A loop histidine, ringed by side chains from a single binder helix, is the most distinctive residue of the site considered here on 6-carboxy-5,6,7,8-tetrahydropterin synthase from Pseudomonadota. The site also offers further histidines, exposed backbone and a few aliphatic side chains to the starting design, a helical minibinder of 75 residues.

Target sequence: MWELSKTFWFESAHTLHRQVETEGSLRIHGHSYRAVVTVRGRPEPATGMLIDLSVFQAALSEACTGLDHRLLDEVVDLGPPTLENLCAWIWRTVQPALPDLHRVEVYRDSQGDRCSYEGNAE

Starting design: GRTVWEALEEVTETAESPEEELERIYRIADEGGPDHQMLIKLGLKAQAIDPSASEEEREYAAEALAEFYDRYFAN

Predicted complex (target, then binder):
Amino acid sequence: MWELSKTFWFESAHTLHRQVETEGSLRIHGHSYRAVVTVRGRPEPATGMLIDLSVFQAALSEACTGLDHRLLDEVVDLGPPTLENLCAWIWRTVQPALPDLHRVEVYRDSQGDRCSYEGNAE
Amino acid sequence: GRTVWEALEEVTETAESPEEELERIYRIADEGGPDHQMLIKLGLKAQAIDPSASEEEREYAAEALAEFYDRYFAN
Repeated sequence: MWELSKTFWFESAHTLHRQVETEGSLRIHGHSYRAVVTVRGRPEPATGMLIDLSVFQAALSEACTGLDHRLLDEVVDLGPPTLENLCAWIWRTVQPALPDLHRVEVYRDSQGDRCSYEGNAE
Repeated sequence: GRTVWEALEEVTETAESPEEELERIYRIADEGGPDHQMLIKLGLKAQAIDPSASEEEREYAAEALAEFYDRYFAN
């Protein structure tokens, strides 16, 4: 079996769901995220491709447009803006175009955080 | 490099007055262009509507958002 991945990046803001009081006047909250979407399967013998990369890219561009430069609190069906919910949301968004979808990962690289989801719940 | 979010966090941790805080936020917005201006606007909006923030914190963020919007997104 082969795995093929594509990456996209997005910048988003969100409200705090865990409050820590500070002396300051502003607490601006957002993150730079990196998403990695993986399909798994066997290449077609005639083409040598697991999937057409332009089809793969188009699916990721749709997910990216829904998240990038957005307030995550306003993203429909995301729920609390956790890494877990971002993974599941990206999965649901790209799955119709990616029948061999295997994994979605979301990173906050500046924080060293990673979440991985393999599609056991919809 | 350093993300817009890391730059903004440093401002909120080190500014000595609300006036300095806003001045430094405006500098980040000017240097980062439309990309940073949109992200800062979204961050101010998030605090202005955040139910876990105090009413005073929400009101201040709403005032900062209005001024920021007028400066970068009006006209």

All structures and binding outcomes described here are computed rather than measured. Residues belong to the binder unless identified as the target's.

The first trial combines Trp5→Tyr, Ala46→Val, Gln47→Val and Tyr60→Glu. Trp5, in helix 1, lies across the target's strands and hydrogen-bonds to target Glu11 and the His31 backbone. Ala46 meets target His14, while Gln47 and Tyr60 engage the loop around target Leu26. The variant is predicted to associate far less readily than the starting design. No reliable pose emerges; losing the broad indole may matter, but no change is isolated.

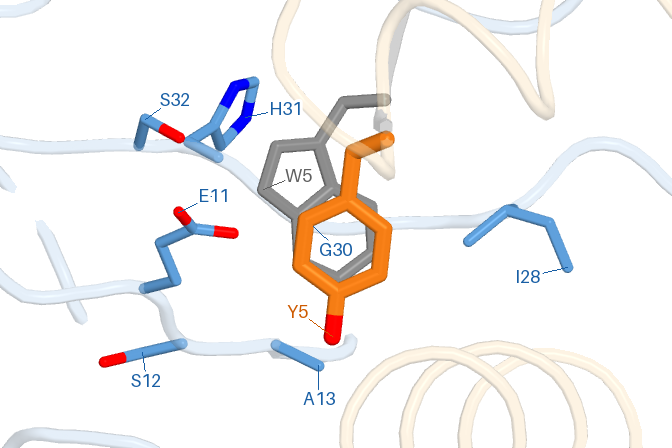
Trp5→Tyr near target Glu11, Ala13 and His31, with the old side chain gray, the new one orange and target residues blue. Throughout, dashed lines are the polar contacts of just the one model drawn; the text goes by what most predictions agree on, which may be fewer bonds.

Asp50→Phe replaces a loop residue that rests against target Thr15 and Leu16 and hydrogen-bonds to the latter's backbone. This variant is expected to bind far less avidly than the starting design. Its placement is uncertain, plausibly because a bulky phenyl ring cannot accept the backbone hydrogen bond.

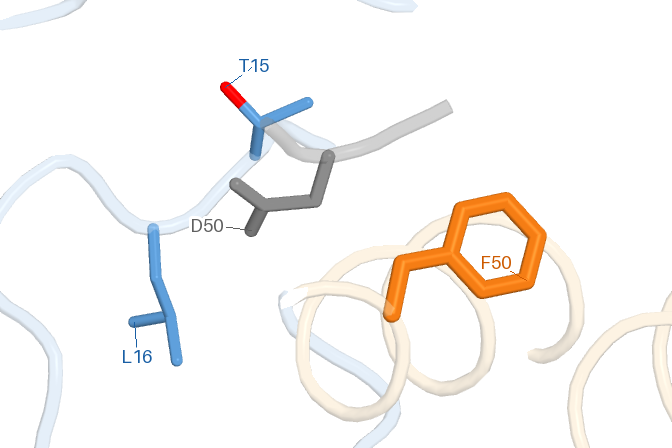
Asp50→Phe, laid onto the earlier pose, beside target Thr15 and Leu16.

Tyr60→Gln removes a helix 4 ring that contacts target Ser25 and Leu26. Modelled binding parallels that of the starting design, which is retained. Glutamine still reaches target Leu26, although Thr12 and Gln47 lose contacts with that loop, so the ring appears dispensable.

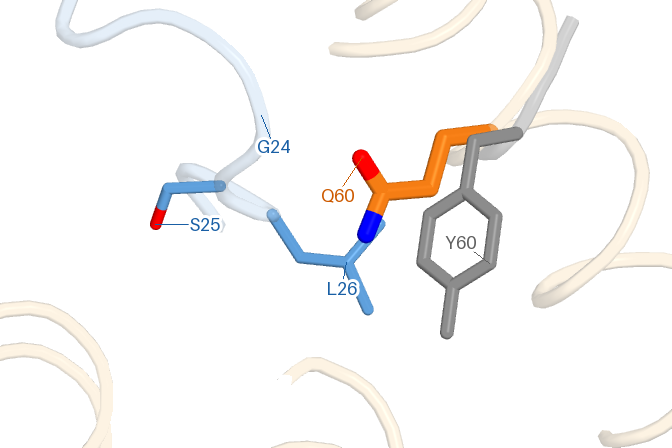
Tyr60→Gln beside target Gly24, Ser25 and Leu26.

Asp35→Ser, Gln47→Val and Ala53→Leu are evaluated together. In helix 3, Asp35 hydrogen-bonds to target His69, and Gln47 to the backbone of target Ser25 and Arg27; Ala53, in a loop, has no steady partner. The result is a tighter predicted binder and becomes the best design so far. Ser35 bonds to target His69 through both side chain and backbone, Val47 settles against target Ile28, and Leu53 grazes target Val20. Leu22 also gains contact with target Leu26 as Thr12 loses it. Nonpolar packing may repay the lost hydrogen bonds, though the credit cannot be divided.

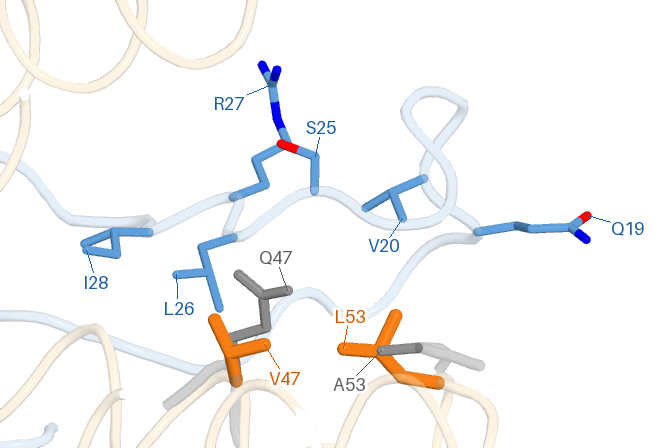
Gln47→Val and Ala53→Leu with target Val20, Ser25, Arg27 and Ile28.

Ala46→Gly removes a helix 3 methyl group that now rests on target Thr15. The predicted outcome is a gain of affinity, and the change is carried forward. Glycine only brushes target Thr15 and Leu71. It may relieve crowding, but the contacts alone do not explain the gain.

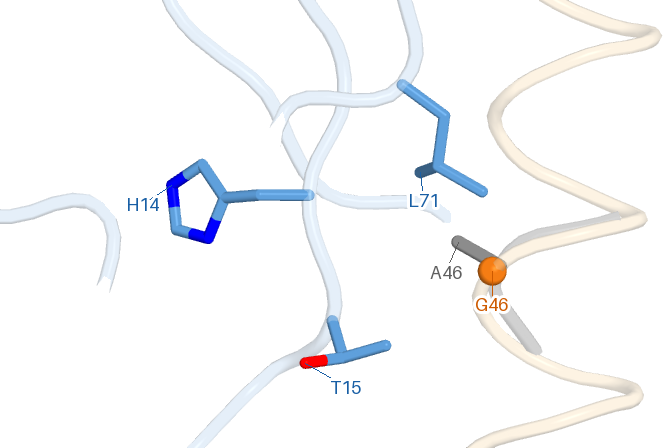
Ala46→Gly near target His14, Thr15 and Leu71.

The next trial introduces Glu13→Lys, Gly43→Tyr and Ile49→Thr. Glu13 has no steady contact, whereas in helix 3 Gly43 lightly touches target Ala13 and Ile28, and Ile49 skims target Thr15 and Leu71. The variant is predicted to associate less readily than the best design so far. The pose shifts, bringing Tyr43, Val47 and Asp50 to target His29, while Trp5 leaves that histidine and Leu8 leaves target Ile28. Thr49 no longer reaches target Leu71. Either the shift or the smaller, more polar threonine could be responsible.

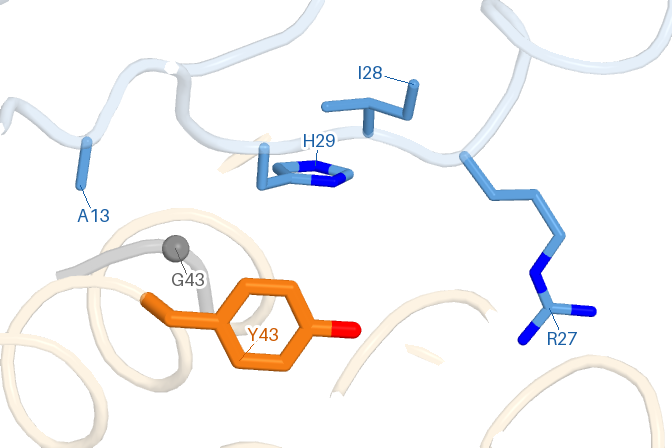
Gly43→Tyr among target Ala13, Ile28 and His29.

Glu59→Arg reverses a helix 4 charge that has no stable contact with the target. The variant is expected to bind about as well as the best design so far and is not kept. Arginine likewise finds no partner, which probably explains the indifference.

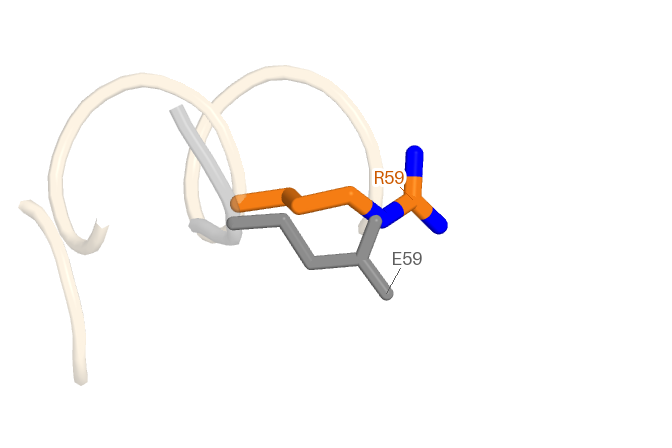
Glu59→Arg, with no target residue close enough to draw.

Glu16→Arg, Gly46→Ala and Ile49→Thr alter an unengaged loop residue and two positions bordering target Thr15 and Leu71. Computed binding falls far short of the best design so far. Arg16 stays free, Ala46 grazes target His14, Thr15 and Leu71, and Thr49 grazes only target Thr15. Undoing the favorable glycine and shrinking Ile49 may both contribute, although such small contact differences hardly explain so large a loss.

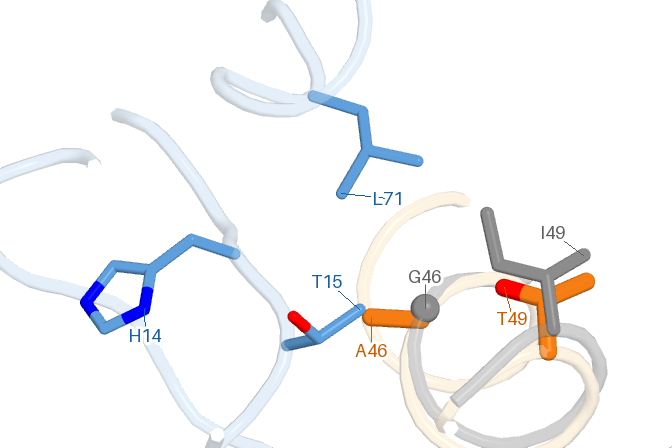
Gly46→Ala and Ile49→Thr beside target His14, Thr15 and Leu71.

Leu53→Asn places an amide at a loop position that now lacks a steady contact. The result is predicted to be about as tight a binder as the best design so far, and leucine stays. Asparagine is equally unengaged, suggesting that hydrophobicity matters little here.

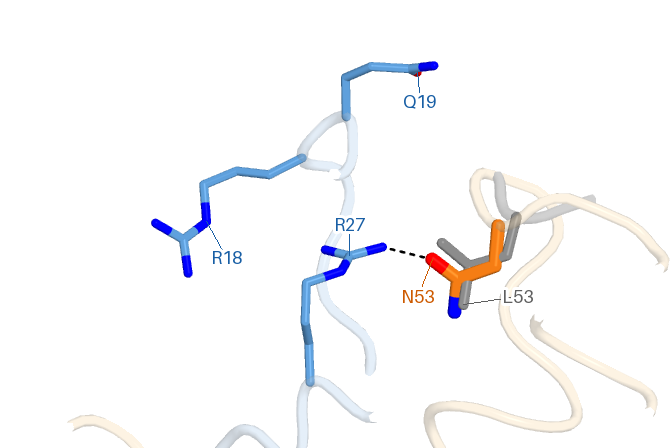
Leu53→Asn near target Arg18, Gln19 and Arg27.

Trp5→Tyr returns with Glu6→Tyr and Leu42→Trp. Trp5 covers the target's strands, Glu6 just reaches target Ser110, and Leu42, in helix 3, lies against target His69 and Arg70. The prediction is a large loss of affinity, with no dependable pose. A smaller ring at position 5 and a bulkier side chain at 42 could each spoil the fit.

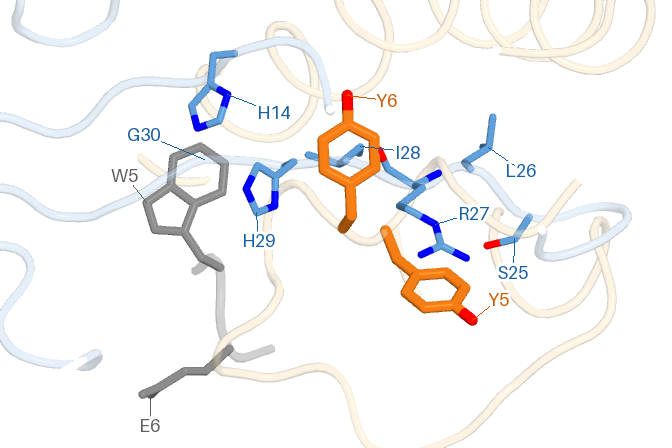
Trp5→Tyr and Glu6→Tyr, laid onto the earlier pose, with target His14, Ile28, His29 and Gly30.

Another trial joins Trp5→Tyr to Leu22→Trp, Leu39→Ala and Gly43→Leu. Besides the strand contacts of Trp5, this involves Leu22 of helix 2 on target Leu26, Leu39 of helix 3 on target Glu11 and His69, and Gly43 near target Ala13 and Ile28. The variant is predicted to associate far less readily than the best design so far and cannot be placed reliably. Every variant with Tyr5 fares this way, which implicates that change without isolating it.

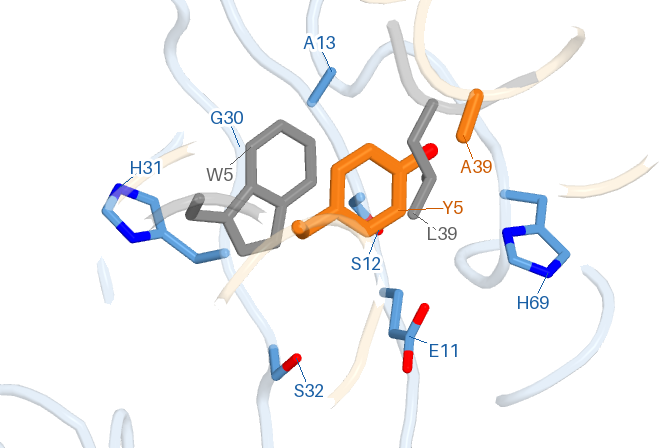
Trp5→Tyr and Leu39→Ala near target Glu11, His31 and His69.

Ile25→Trp, Leu39→His and Ser52→Leu follow. Ile25, in helix 2, skims target Leu26 and Ile28, Leu39 contacts target Glu11 and His69, and loop residue Ser52 now has no lasting partner. The variant is expected to bind far less avidly than the best design so far. No convincing pose is found, so crowding by tryptophan and a poor fit of polar histidine remain conjectures.

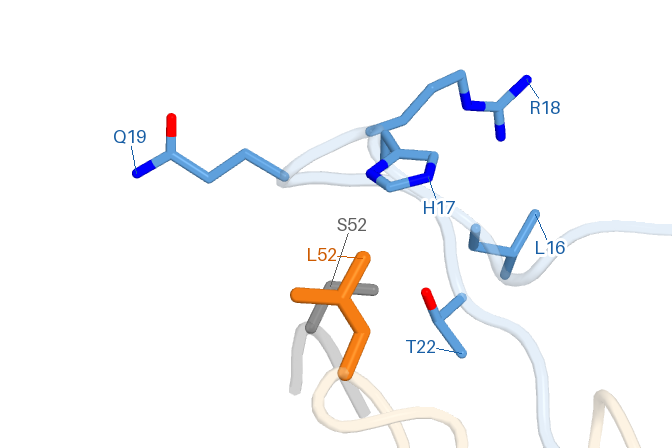
Ser52→Leu near target Leu16, His17 and Arg18.

Trp5→Leu is combined with Ser35→Glu, Lys41→Met and Lys45→Leu. Trp5 hydrogen-bonds to the target's strands and Ser35 to target His69; Lys41 is unengaged, while Lys45 forms a salt bridge with target Glu74. Modelled binding greatly underperforms that of the best design so far, and the pose is unresolved. Leucine can supply neither the indole's hydrogen bonding nor the lysine's charge, so several losses may compound.

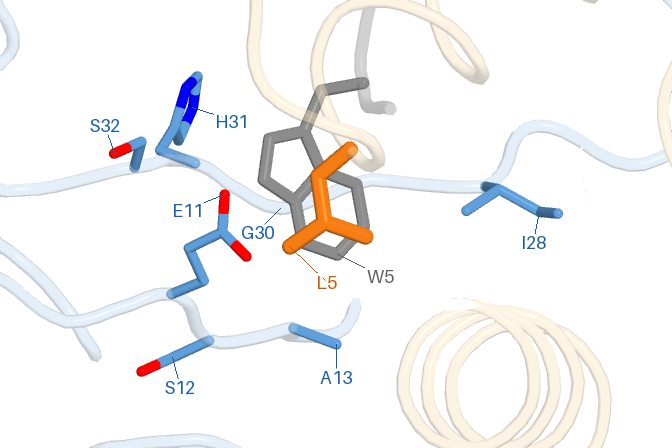
Trp5→Leu near target Glu11, Ala13 and His31.

Next come Ser35→Asp, Gly46→Ala, Ile49→Thr and Ala64→Arg. Ser35 bonds to target His69, Gly46 and Ile49 border target Thr15 and Leu71, and Ala64, in helix 4, meets target Leu26. The result is a far looser predicted binder than the best design so far. Asp35 and Arg64 keep the same partners, Ala46 meets target His14, Thr49 remains marginal, and Leu22 loses target Leu26. These contacts explain little, but Ala46 with Thr49 again accompanies a large decline.

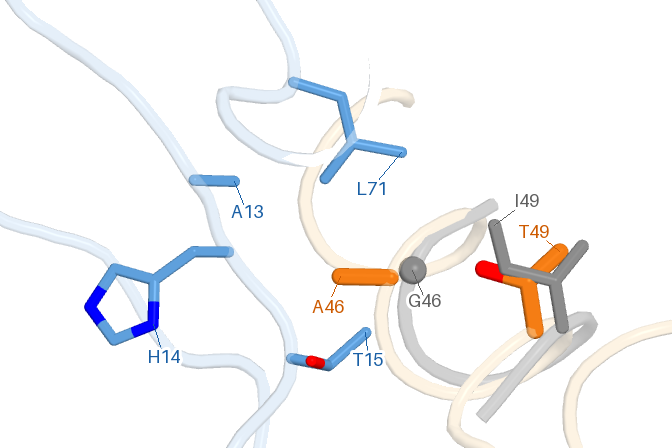
Gly46→Ala and Ile49→Thr with target Ala13, His14, Thr15 and Leu71.

Lys45→Phe replaces the helix 3 residue that lies along target Leu71 and pairs with target Glu74. A loss of affinity is predicted. Phenylalanine keeps the leucine contact but forfeits the salt bridge, suggesting that the charge contributes something packing cannot replace.

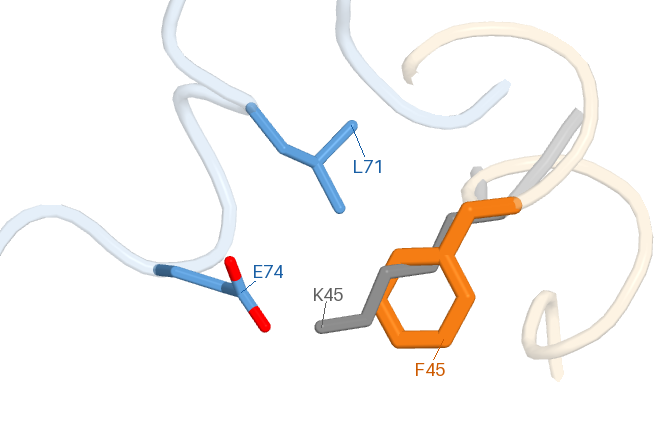
Lys45→Phe beside target Leu71 and Glu74.

Leu44→Trp enlarges a helix 3 side chain seated against target Leu26 and Ile28. The variant is predicted to associate far less readily than the best design so far. The pose moves, Trp44 finds no steady contact, and Leu8, Leu22 and Tyr60 lose their hold on the same nonpolar patch. The indole is probably too large for this position.

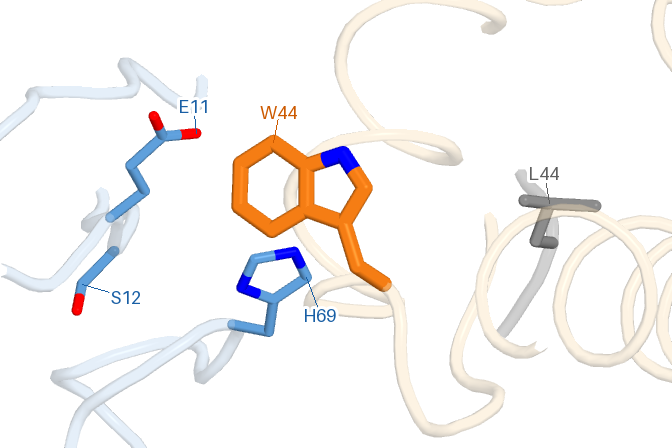
Leu44→Trp, with the old binder laid onto the new pose, and target Glu11, Ser12 and His69.

Ala7→Leu and Thr12→Leu in helix 1 are tried with Gly43→Tyr and Gly46→Ala. Ala7 is unengaged, and the others touch only lightly: Thr12 at target Ser25 to Arg27, Gly43 at target Ala13 and Ile28, and Gly46 at target Thr15 and Leu71. The variant is expected to bind more avidly than the best design so far and replaces it. In a shifted pose, Tyr43 lies against target Ile28 and His29, Ala46 against target His14 and His29, Val47 against target His29, and Ile49 against target Thr15. Leu7 remains free, and Leu12 grazes target Ile28. Tyr43 and Ala46 previously appeared in losing trials, but always with Thr49. They may therefore depend on Ile49, on each other or on the new leucines; the trials do not distinguish these possibilities.

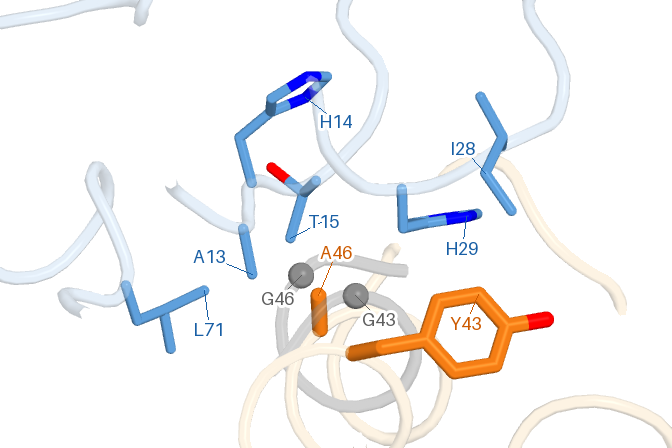
Gly46→Ala and Gly43→Tyr among target His14, Thr15, Ile28 and His29.

This variant is the best overall, with a confidently modelled interface and far better predicted binding than the start. It carries Ala7→Leu, Thr12→Leu, Asp35→Ser, Gly43→Tyr, Gln47→Val and Ala53→Leu, with position 46 restored to alanine.

Final design: GRTVWELLEEVLETAESPEEELERIYRIADEGGPSHQMLIKLYLKAVAIDPSLSEEEREYAAEALAEFYDRYFAN

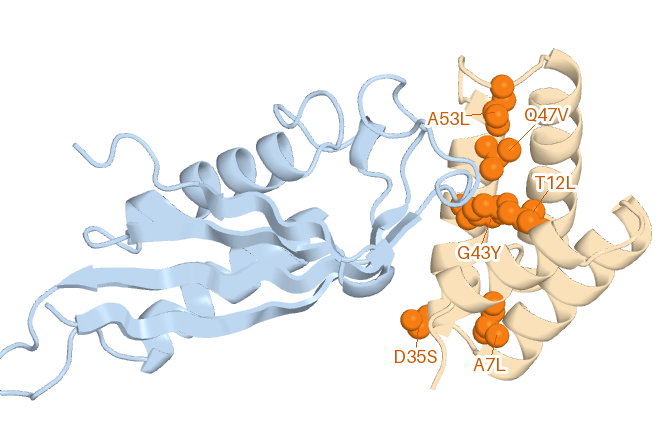
The final complex, with the target pale blue, the binder pale orange and side chains that differ from the start as orange spheres.

The predictions favor an interface carried by Trp5, helix 3 and the loop that follows it. Tryptophan at position 5 covers the target's strands while hydrogen-bonding to target Glu11 and the His31 backbone. Around target His69, a small hydrogen-bonding residue at 35 accompanies nonpolar Met38, Leu39 and Leu42. Single changes support a positive Lys45 opposite target Glu74 and a hydrogen-bond acceptor, Asp50, at the backbone of target Leu16. Around target His29, the favored combination is aromatic Tyr43, a small residue at 46 and Val47, with Ile49 retained against target Thr15.

The predictions disfavor bulky aromatics at 44 and 50 and loss of the charge at 45. Replacing Trp5, Leu39 or Ile49 also appears costly, although that evidence comes only from combined changes. Positions 53, 59 and 60 tolerate the polar substitutions tried singly, but gain no predicted affinity from them.